# Side-chain requirements of a minibinder against ribonuclease P protein component 1

The target was ribonuclease P protein component 1 from Thermoprotei.

Target sequence: MRRSKRLNDFIRGELIGMYVIVQNHADPTLKGVEGIVTWETKNFLYIKKSNKVIKVPKQGSLLVFKLSDGNYVKVLGDKLINRPEDRLKQV

Starting binder sequence: SLAERRRRIAILMKFLEILMDAFGKSGNALAFNLAKELHDLLADIYNNPYEPVSDAVIDRLYDVRGRLDAEVERASPQ

Structure prediction before any mutation:
Amino acid sequence: MRRSKRLNDFIRGELIGMYVIVQNHADPTLKGVEGIVTWETKNFLYIKKSNKVIKVPKQGSLLVFKLSDGNYVKVLGDKLINRPEDRLKQV
Amino acid sequence: SLAERRRRIAILMKFLEILMDAFGKSGNALAFNLAKELHDLLADIYNNPYEPVSDAVIDRLYDVRGRLDAEVERASPQ
């Protein structure tokens, strides 16, 4: 029987592969950007739609993520600043 | 669920393969090797879904992920 909670936390903490919508941003040119998170760093999300990848600062963003169950979650990007592993420990 | 975890791992591995290709073409050996190590650790977990995953392996996952993160930010200034 497997009980690795830490492994599940690592996997669930990754934003890579999630669909995201930049509902608002301090940089107004980024408002409405949407797509798949292809990579994430401490300060940025890399969002791809079609043939474009847009580097979006987490700071100043209001993000909407589509969860695997089809529900949506709003998150202030400022709360996502840090690597996924560090972020899981904040709450 | 086990099936959902394996699906998430497969997605991560797919994106790591894309990063490996990009870093390989740009000649960034450090970033390539970090991406490959993370990919191979995940592949082993994916291929052995009923095997316990040790804390040492999980510690390595976190360490390699963080180091890869730093290299992606350094190499992608745009």

All structures and effects described here were obtained by computation, and none was measured experimentally.

## The second and third helices and the interface margins

In the first step, L38→D in the binder's second helix was predicted to disfavor binding. Leucine had grazed target F10, whereas the variant could not be placed reliably on the target. A charge beside an aromatic ring was plausibly costly, and the starting design remained the current lead.

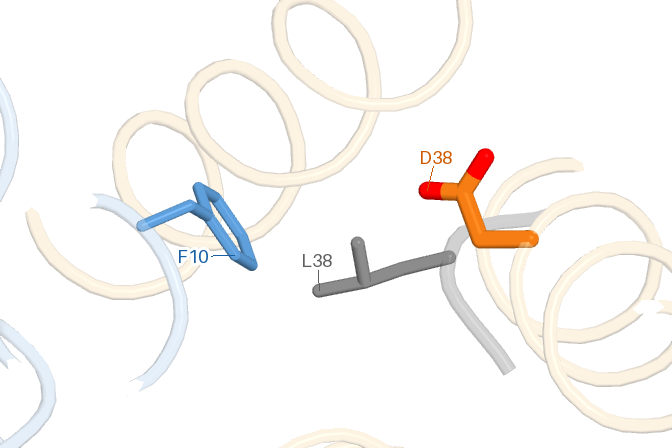
L38→D overlaid on the earlier pose beside target F10, with the old side chain gray, the new one orange and the target blue. Here and below, any dashes link polar atoms that lie close in one sampled model; some don't hold up in repeat predictions, and the text doesn't count them.

Predicted binding by the V72→I variant trailed that of the current lead. Valine, in the third helix, had rested against target W39 and T41. The site may have lacked room for an extra methylene group, although no dependable pose was available to show this.

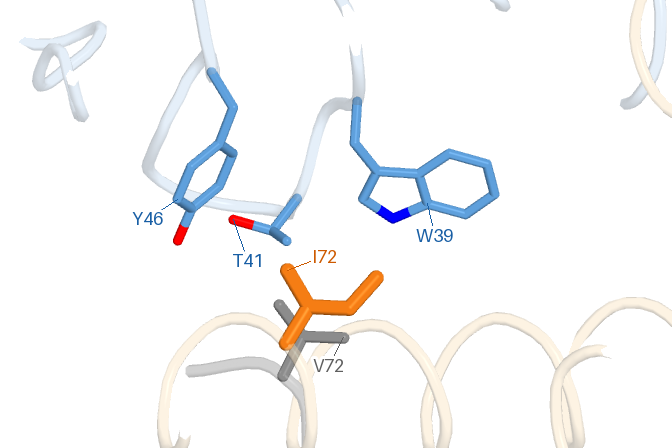
V72→I with target W39, T41 and Y46.

For R7→V + A70→G, the predicted affinity was essentially unaltered. These positions, in the first and third helices, made no lasting target contact before or after mutation, which probably explained their tolerance. The pair was not kept.

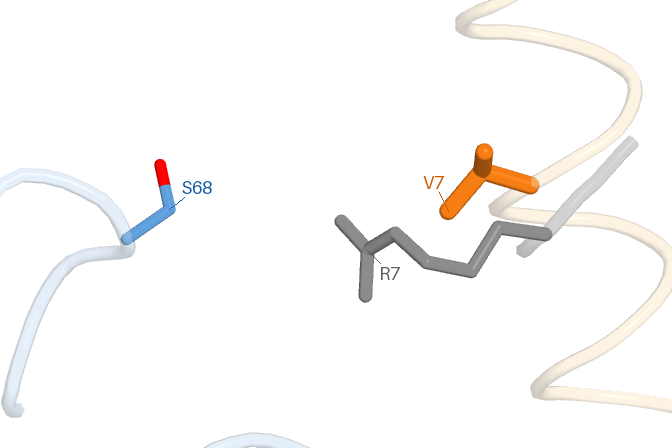
R7→V with target S68.

The L42→F + D69→G variant was expected to bind on par with the current lead. Phenylalanine packed against target F10, which leucine had only brushed, while glycine gave up the salt bridge to target R83 and most of the contact with T41. A gain may have offset a loss, but neither mutation was tested alone or retained.

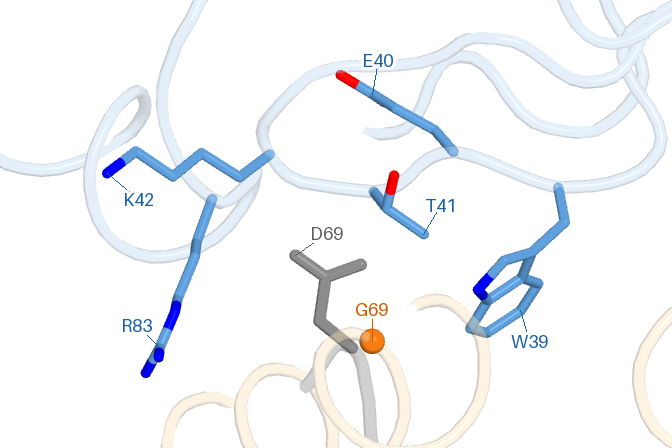
D69→G with target W39, T41 and R83.

R7→S probably left the binder holding the target about as tightly, according to the model. Serine, like arginine and valine before it, formed no persistent contact, suggesting that position 7 contributed little to recognition.

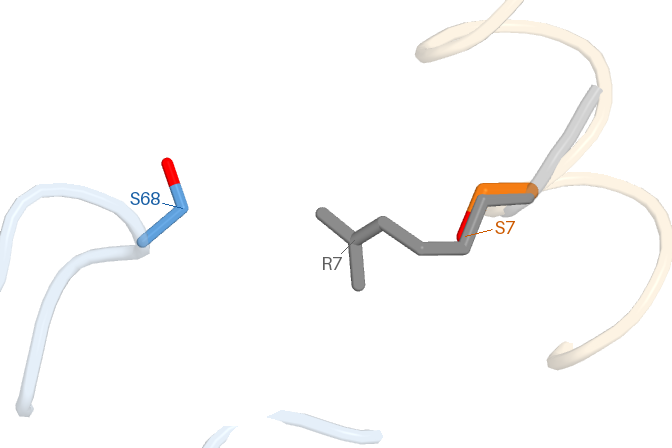
R7→S with target S68.

D69→W + E73→T in the third helix was predicted to disfavor binding, and yielded no reliable pose. Binder D69 had paired with target R83, while E73 had hydrogen-bonded to target T41 and the backbone of K42 and N43. Tryptophan could not supply the charge, and threonine probably lacked the reach, but their effects were not separable.

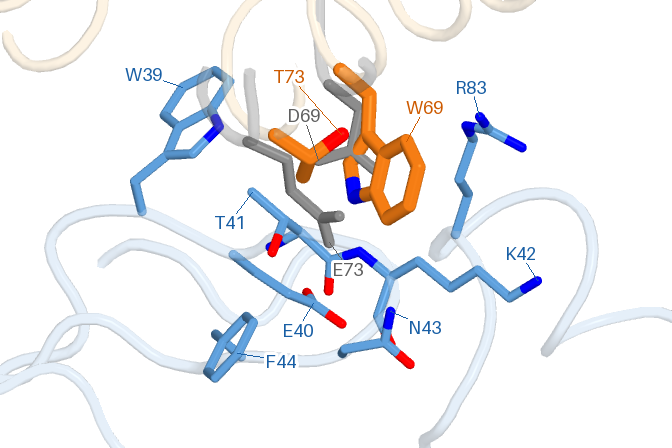
D69→W + E73→T overlaid on the earlier pose, with target T41, K42, N43 and R83.

Computed binding by the D55→P + R65→K variant fell behind that of the current lead, and its placement was uncertain. Binder D55 had formed a salt bridge with target R6. Binder R65 had lain against target F10 and W39, paired with E14 and hydrogen-bonded to the E40 backbone. Proline removed a charge and lysine lacked arginine's flat guanidinium group, so either could have been responsible.

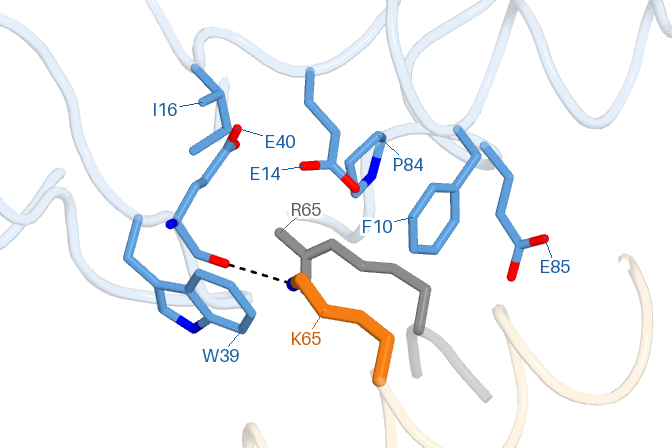
R65→K with target F10, E14, W39 and E40.

## The target's strands

For S76→W, the predicted affinity was greatly improved. Serine, in the binder's terminal loop, had scarcely reached target Y46 and K55, whereas tryptophan packed against T38, Y46 and V53. The broad indole ring presumably covered strand surface that serine left exposed. Binder L38 also settled against target F10, and the variant became the current lead.

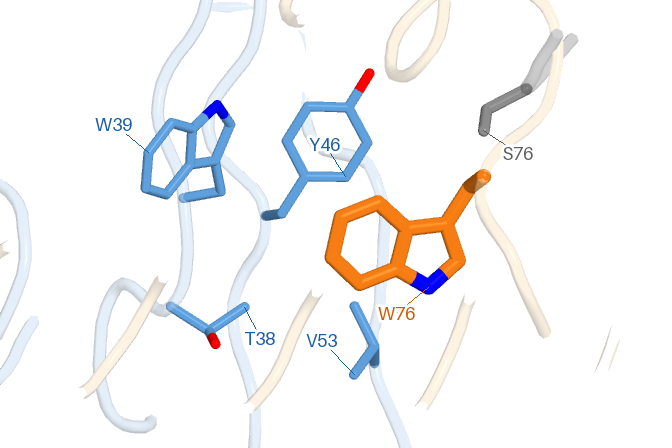
S76→W with target T38, W39, Y46 and V53.

The L19→V + A22→I variant was expected to bind more strongly than the current lead. Valine preserved the contact with target W39, and isoleucine lightly touched target V53, where alanine had made no stable contact. Binder I18 also gained packing on target T38. The first helix may have fitted the strands better, and both mutations were carried forward without separate credit.

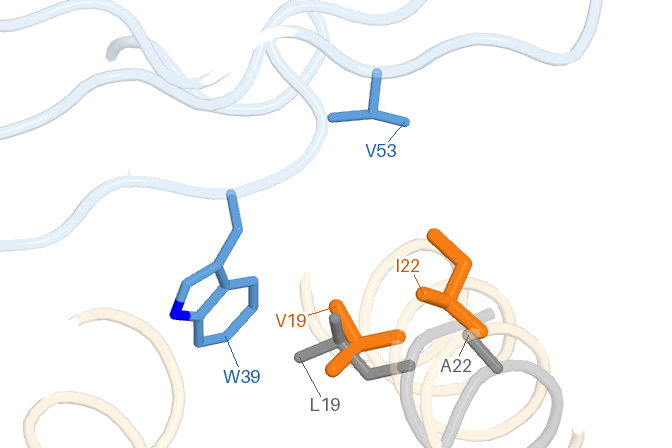
L19→V + A22→I with target W39 and V53.

In the model, L16→V left binding about as tight, and it was not adopted. Both side chains packed against target W39, while binder L12 moved from target I11 to W39. A smaller aliphatic residue apparently sufficed at position 16.

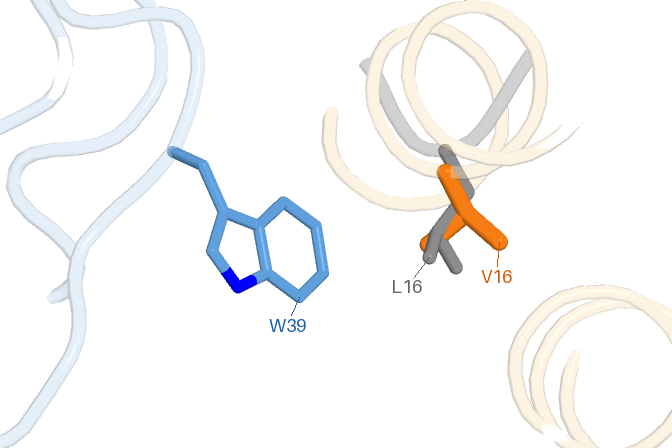
L16→V with target W39.

## The target's N-terminal helix and its surroundings

I9→V + Y62→M had a neutral predicted influence on binding. Valine maintained the contact with target I11, and methionine that with F10, although tyrosine's hydrogen bond to the target R6 backbone disappeared. Nonpolar packing seemed to matter more than that bond, and the current lead stood.

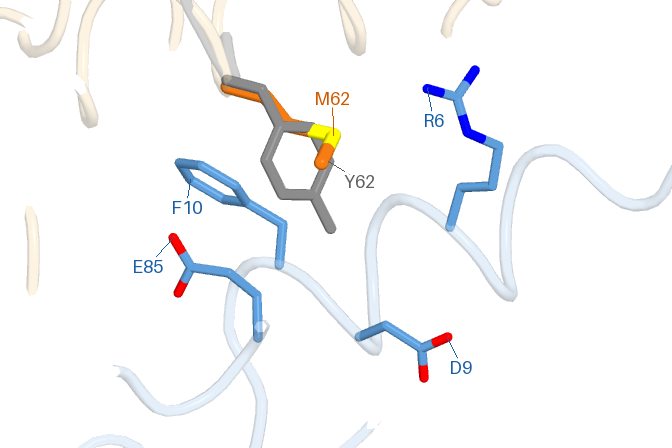
Y62→M with target R6, D9, F10 and E85.

Modelled binding by the V53→I + L61→M variant resembled that of the current lead, which was retained. Binder position 53, in a loop, still met target L7, and position 61 still met target F10. These hydrophobic contacts appeared to accept modest changes of shape.

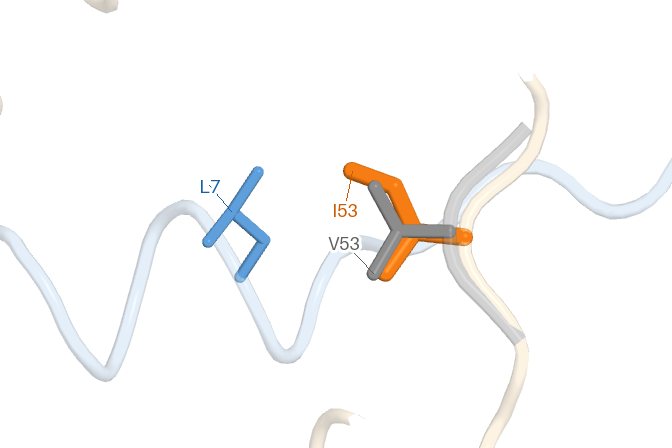
Binder V53→I with target L7.

For Y62→N + D69→L, the predicted affinity was severely compromised, and no trustworthy pose emerged. Tyrosine had covered target F10, while aspartate had hydrogen-bonded to target W39 and paired with R83. The pair put a polar residue at a nonpolar contact and a nonpolar one at a charged contact, and either mismatch could have contributed.

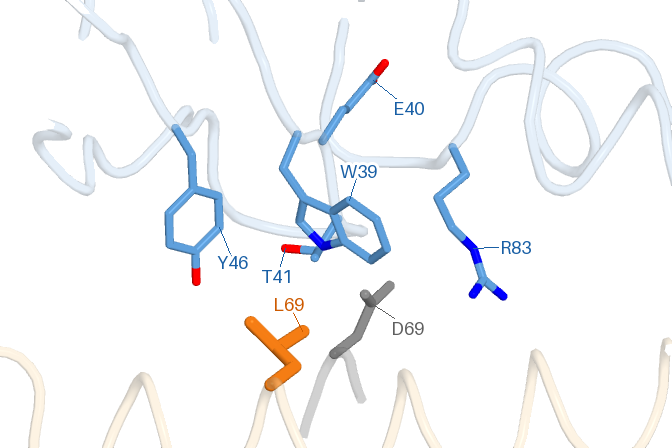
D69→L with target W39, T41 and R83.

The R5→K + L16→V variant was expected to match the current lead in binding and was not kept. Lysine still touched target I11 but lost arginine's packing on L7 and hydrogen bonds to S4 and N8, while valine again rested on target W39. Those hydrogen bonds thus seemed dispensable.

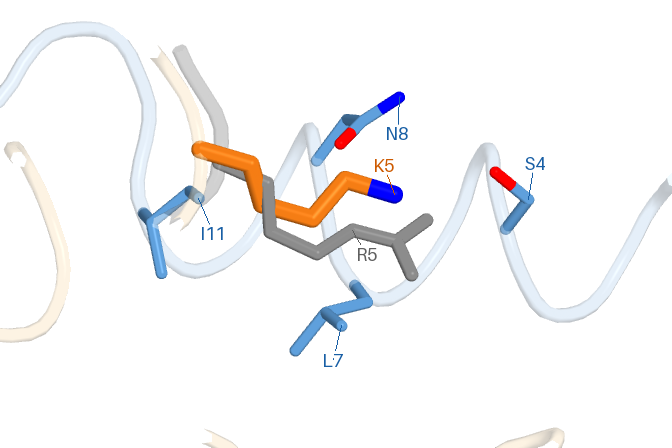
R5→K with target S4, L7, N8 and I11.

By prediction, L12→D + Y62→M left the binder holding the target less tightly. Leucine had packed on target I11, whereas aspartate brought a negative charge close to target E14. Methionine preserved tyrosine's contact with target F10 and had been tolerated earlier, so lost packing and repulsion at position 12 were the likelier causes.

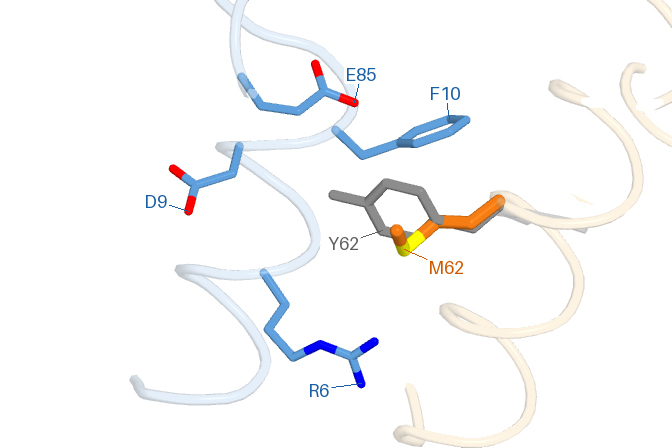
Y62→M with target R6, D9, F10 and E85.

R5→E + F15→G in the first helix was predicted to favor binding. Glutamate replaced the hydrogen bonds to target S4 and N8 with a salt bridge to R3, plausibly suiting the target's basic N-terminus. Glycine surrendered phenylalanine's packing on target I16, G17, I36 and T38, although binder I11 now reached target I16. The contacts did not reveal whether glycine helped or was merely tolerated, and both mutations entered the current lead.

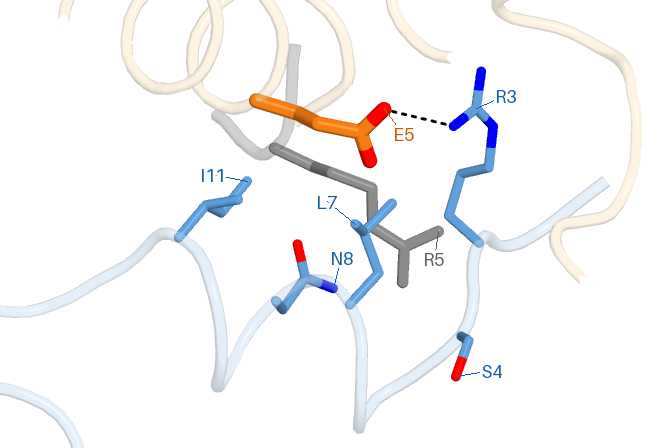
R5→E with target R3, S4, N8 and I11.

## The target's loop arginines, R83 and R12

Predicted binding by the D69→L variant fell far below that of the current lead. Leucine lost the salt bridge to target R83 and the hydrogen bond to W39, and only skimmed E40, R83 and E85. Contacts along the binder's first helix also shifted. Because glycine had been tolerated alongside L42→F, the penalty may have reflected nonpolar bulk in a charged site as well as the missing carboxylate.

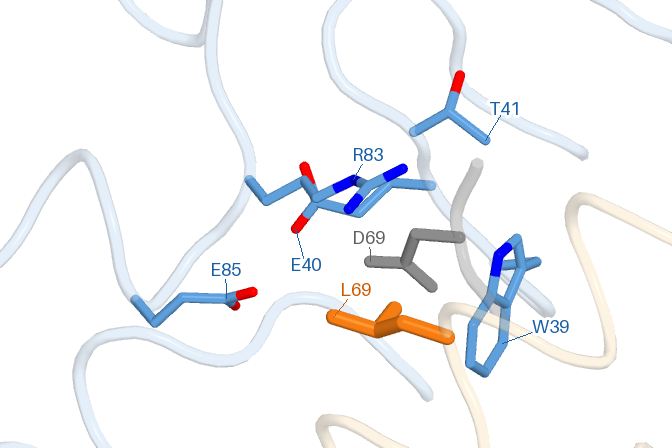
D69→L with target W39, E40, R83 and E85.

For R8→K, the computed affinity was effectively unchanged. Lysine retained packing on target I11 and no longer lay against the like-charged target R12. Relief of repulsion may have been balanced by lost contact, and the mutation was not adopted.

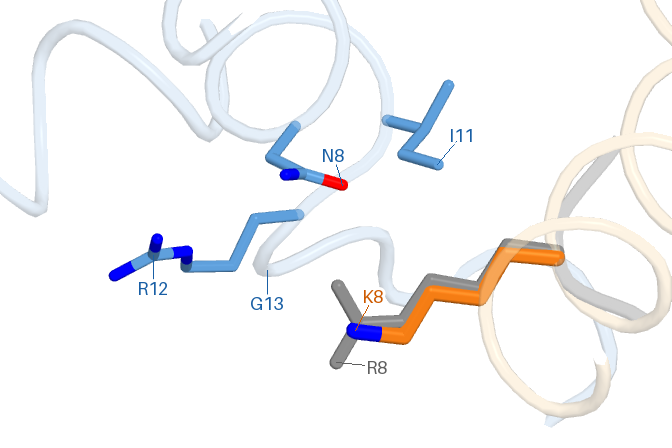
R8→K with target N8, I11, R12 and G13.

The R8→Y variant was expected to bind about as strongly as the current lead. Tyrosine packed on target I11 and R12 without arginine's charge, and binder E4 gained a salt bridge to R12, while binder Y62 lost its hydrogen bond to the target F10 backbone. Position 8 appeared to accept varied side chains able to reach target I11, and arginine stayed.

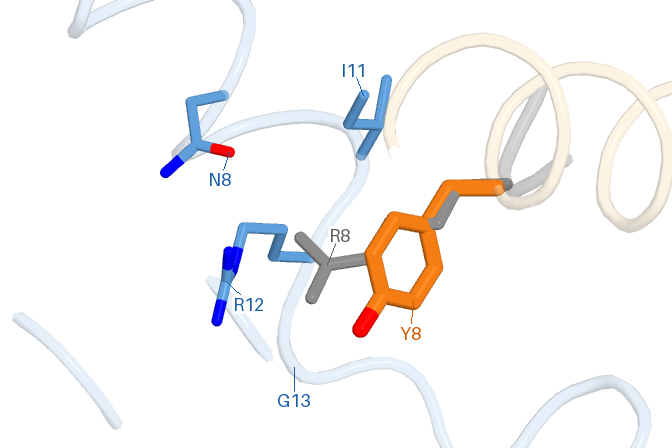
R8→Y with target N8, I11, R12 and G13.

## The interface as a whole

The best design carried R5→E + F15→G + L19→V + A22→I + S76→W. It was predicted to bind far better than the starting design, and its interface was modelled with confidence.

Final binder sequence: SLAEERRRIAILMKGLEIVMDIFGKSGNALAFNLAKELHDLLADIYNNPYEPVSDAVIDRLYDVRGRLDAEVERAWPQ

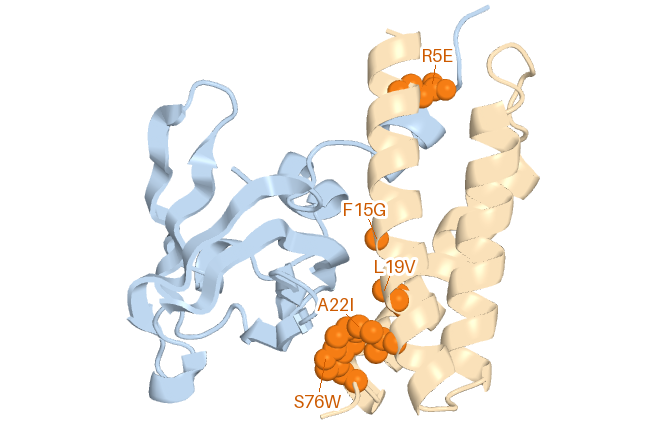
The final complex, with the target pale blue, the binder pale orange and the side chains that differ from the start as orange spheres.

The predictions favored a large aromatic residue at binder position 76, against the target's strands around Y46 and V53. This was the only gain traced to a single mutation. They also favored nonpolar cover for target L7, F10, I11 and W39, supplied by binder positions including 9, 12, 16, 19, 38, 58, 61 and 62. Conservative exchanges were often tolerated there, although nearby position 72 preferred valine to isoleucine. V19 with I22, and E5 with G15, were supported only as pairs.

Around this core, the favored design set acidic side chains against target arginines: binder E5 against R3, D55 and D59 against R6, and D69 against R83, with the most direct evidence for D69. Binder R65 and E73 provided long polar side chains that reached the target backbone, whereas positions 7 and 8 were permissive. The predictions argued against aspartate at position 38 and probably at 12, and most strongly against a bulky nonpolar residue in place of D69.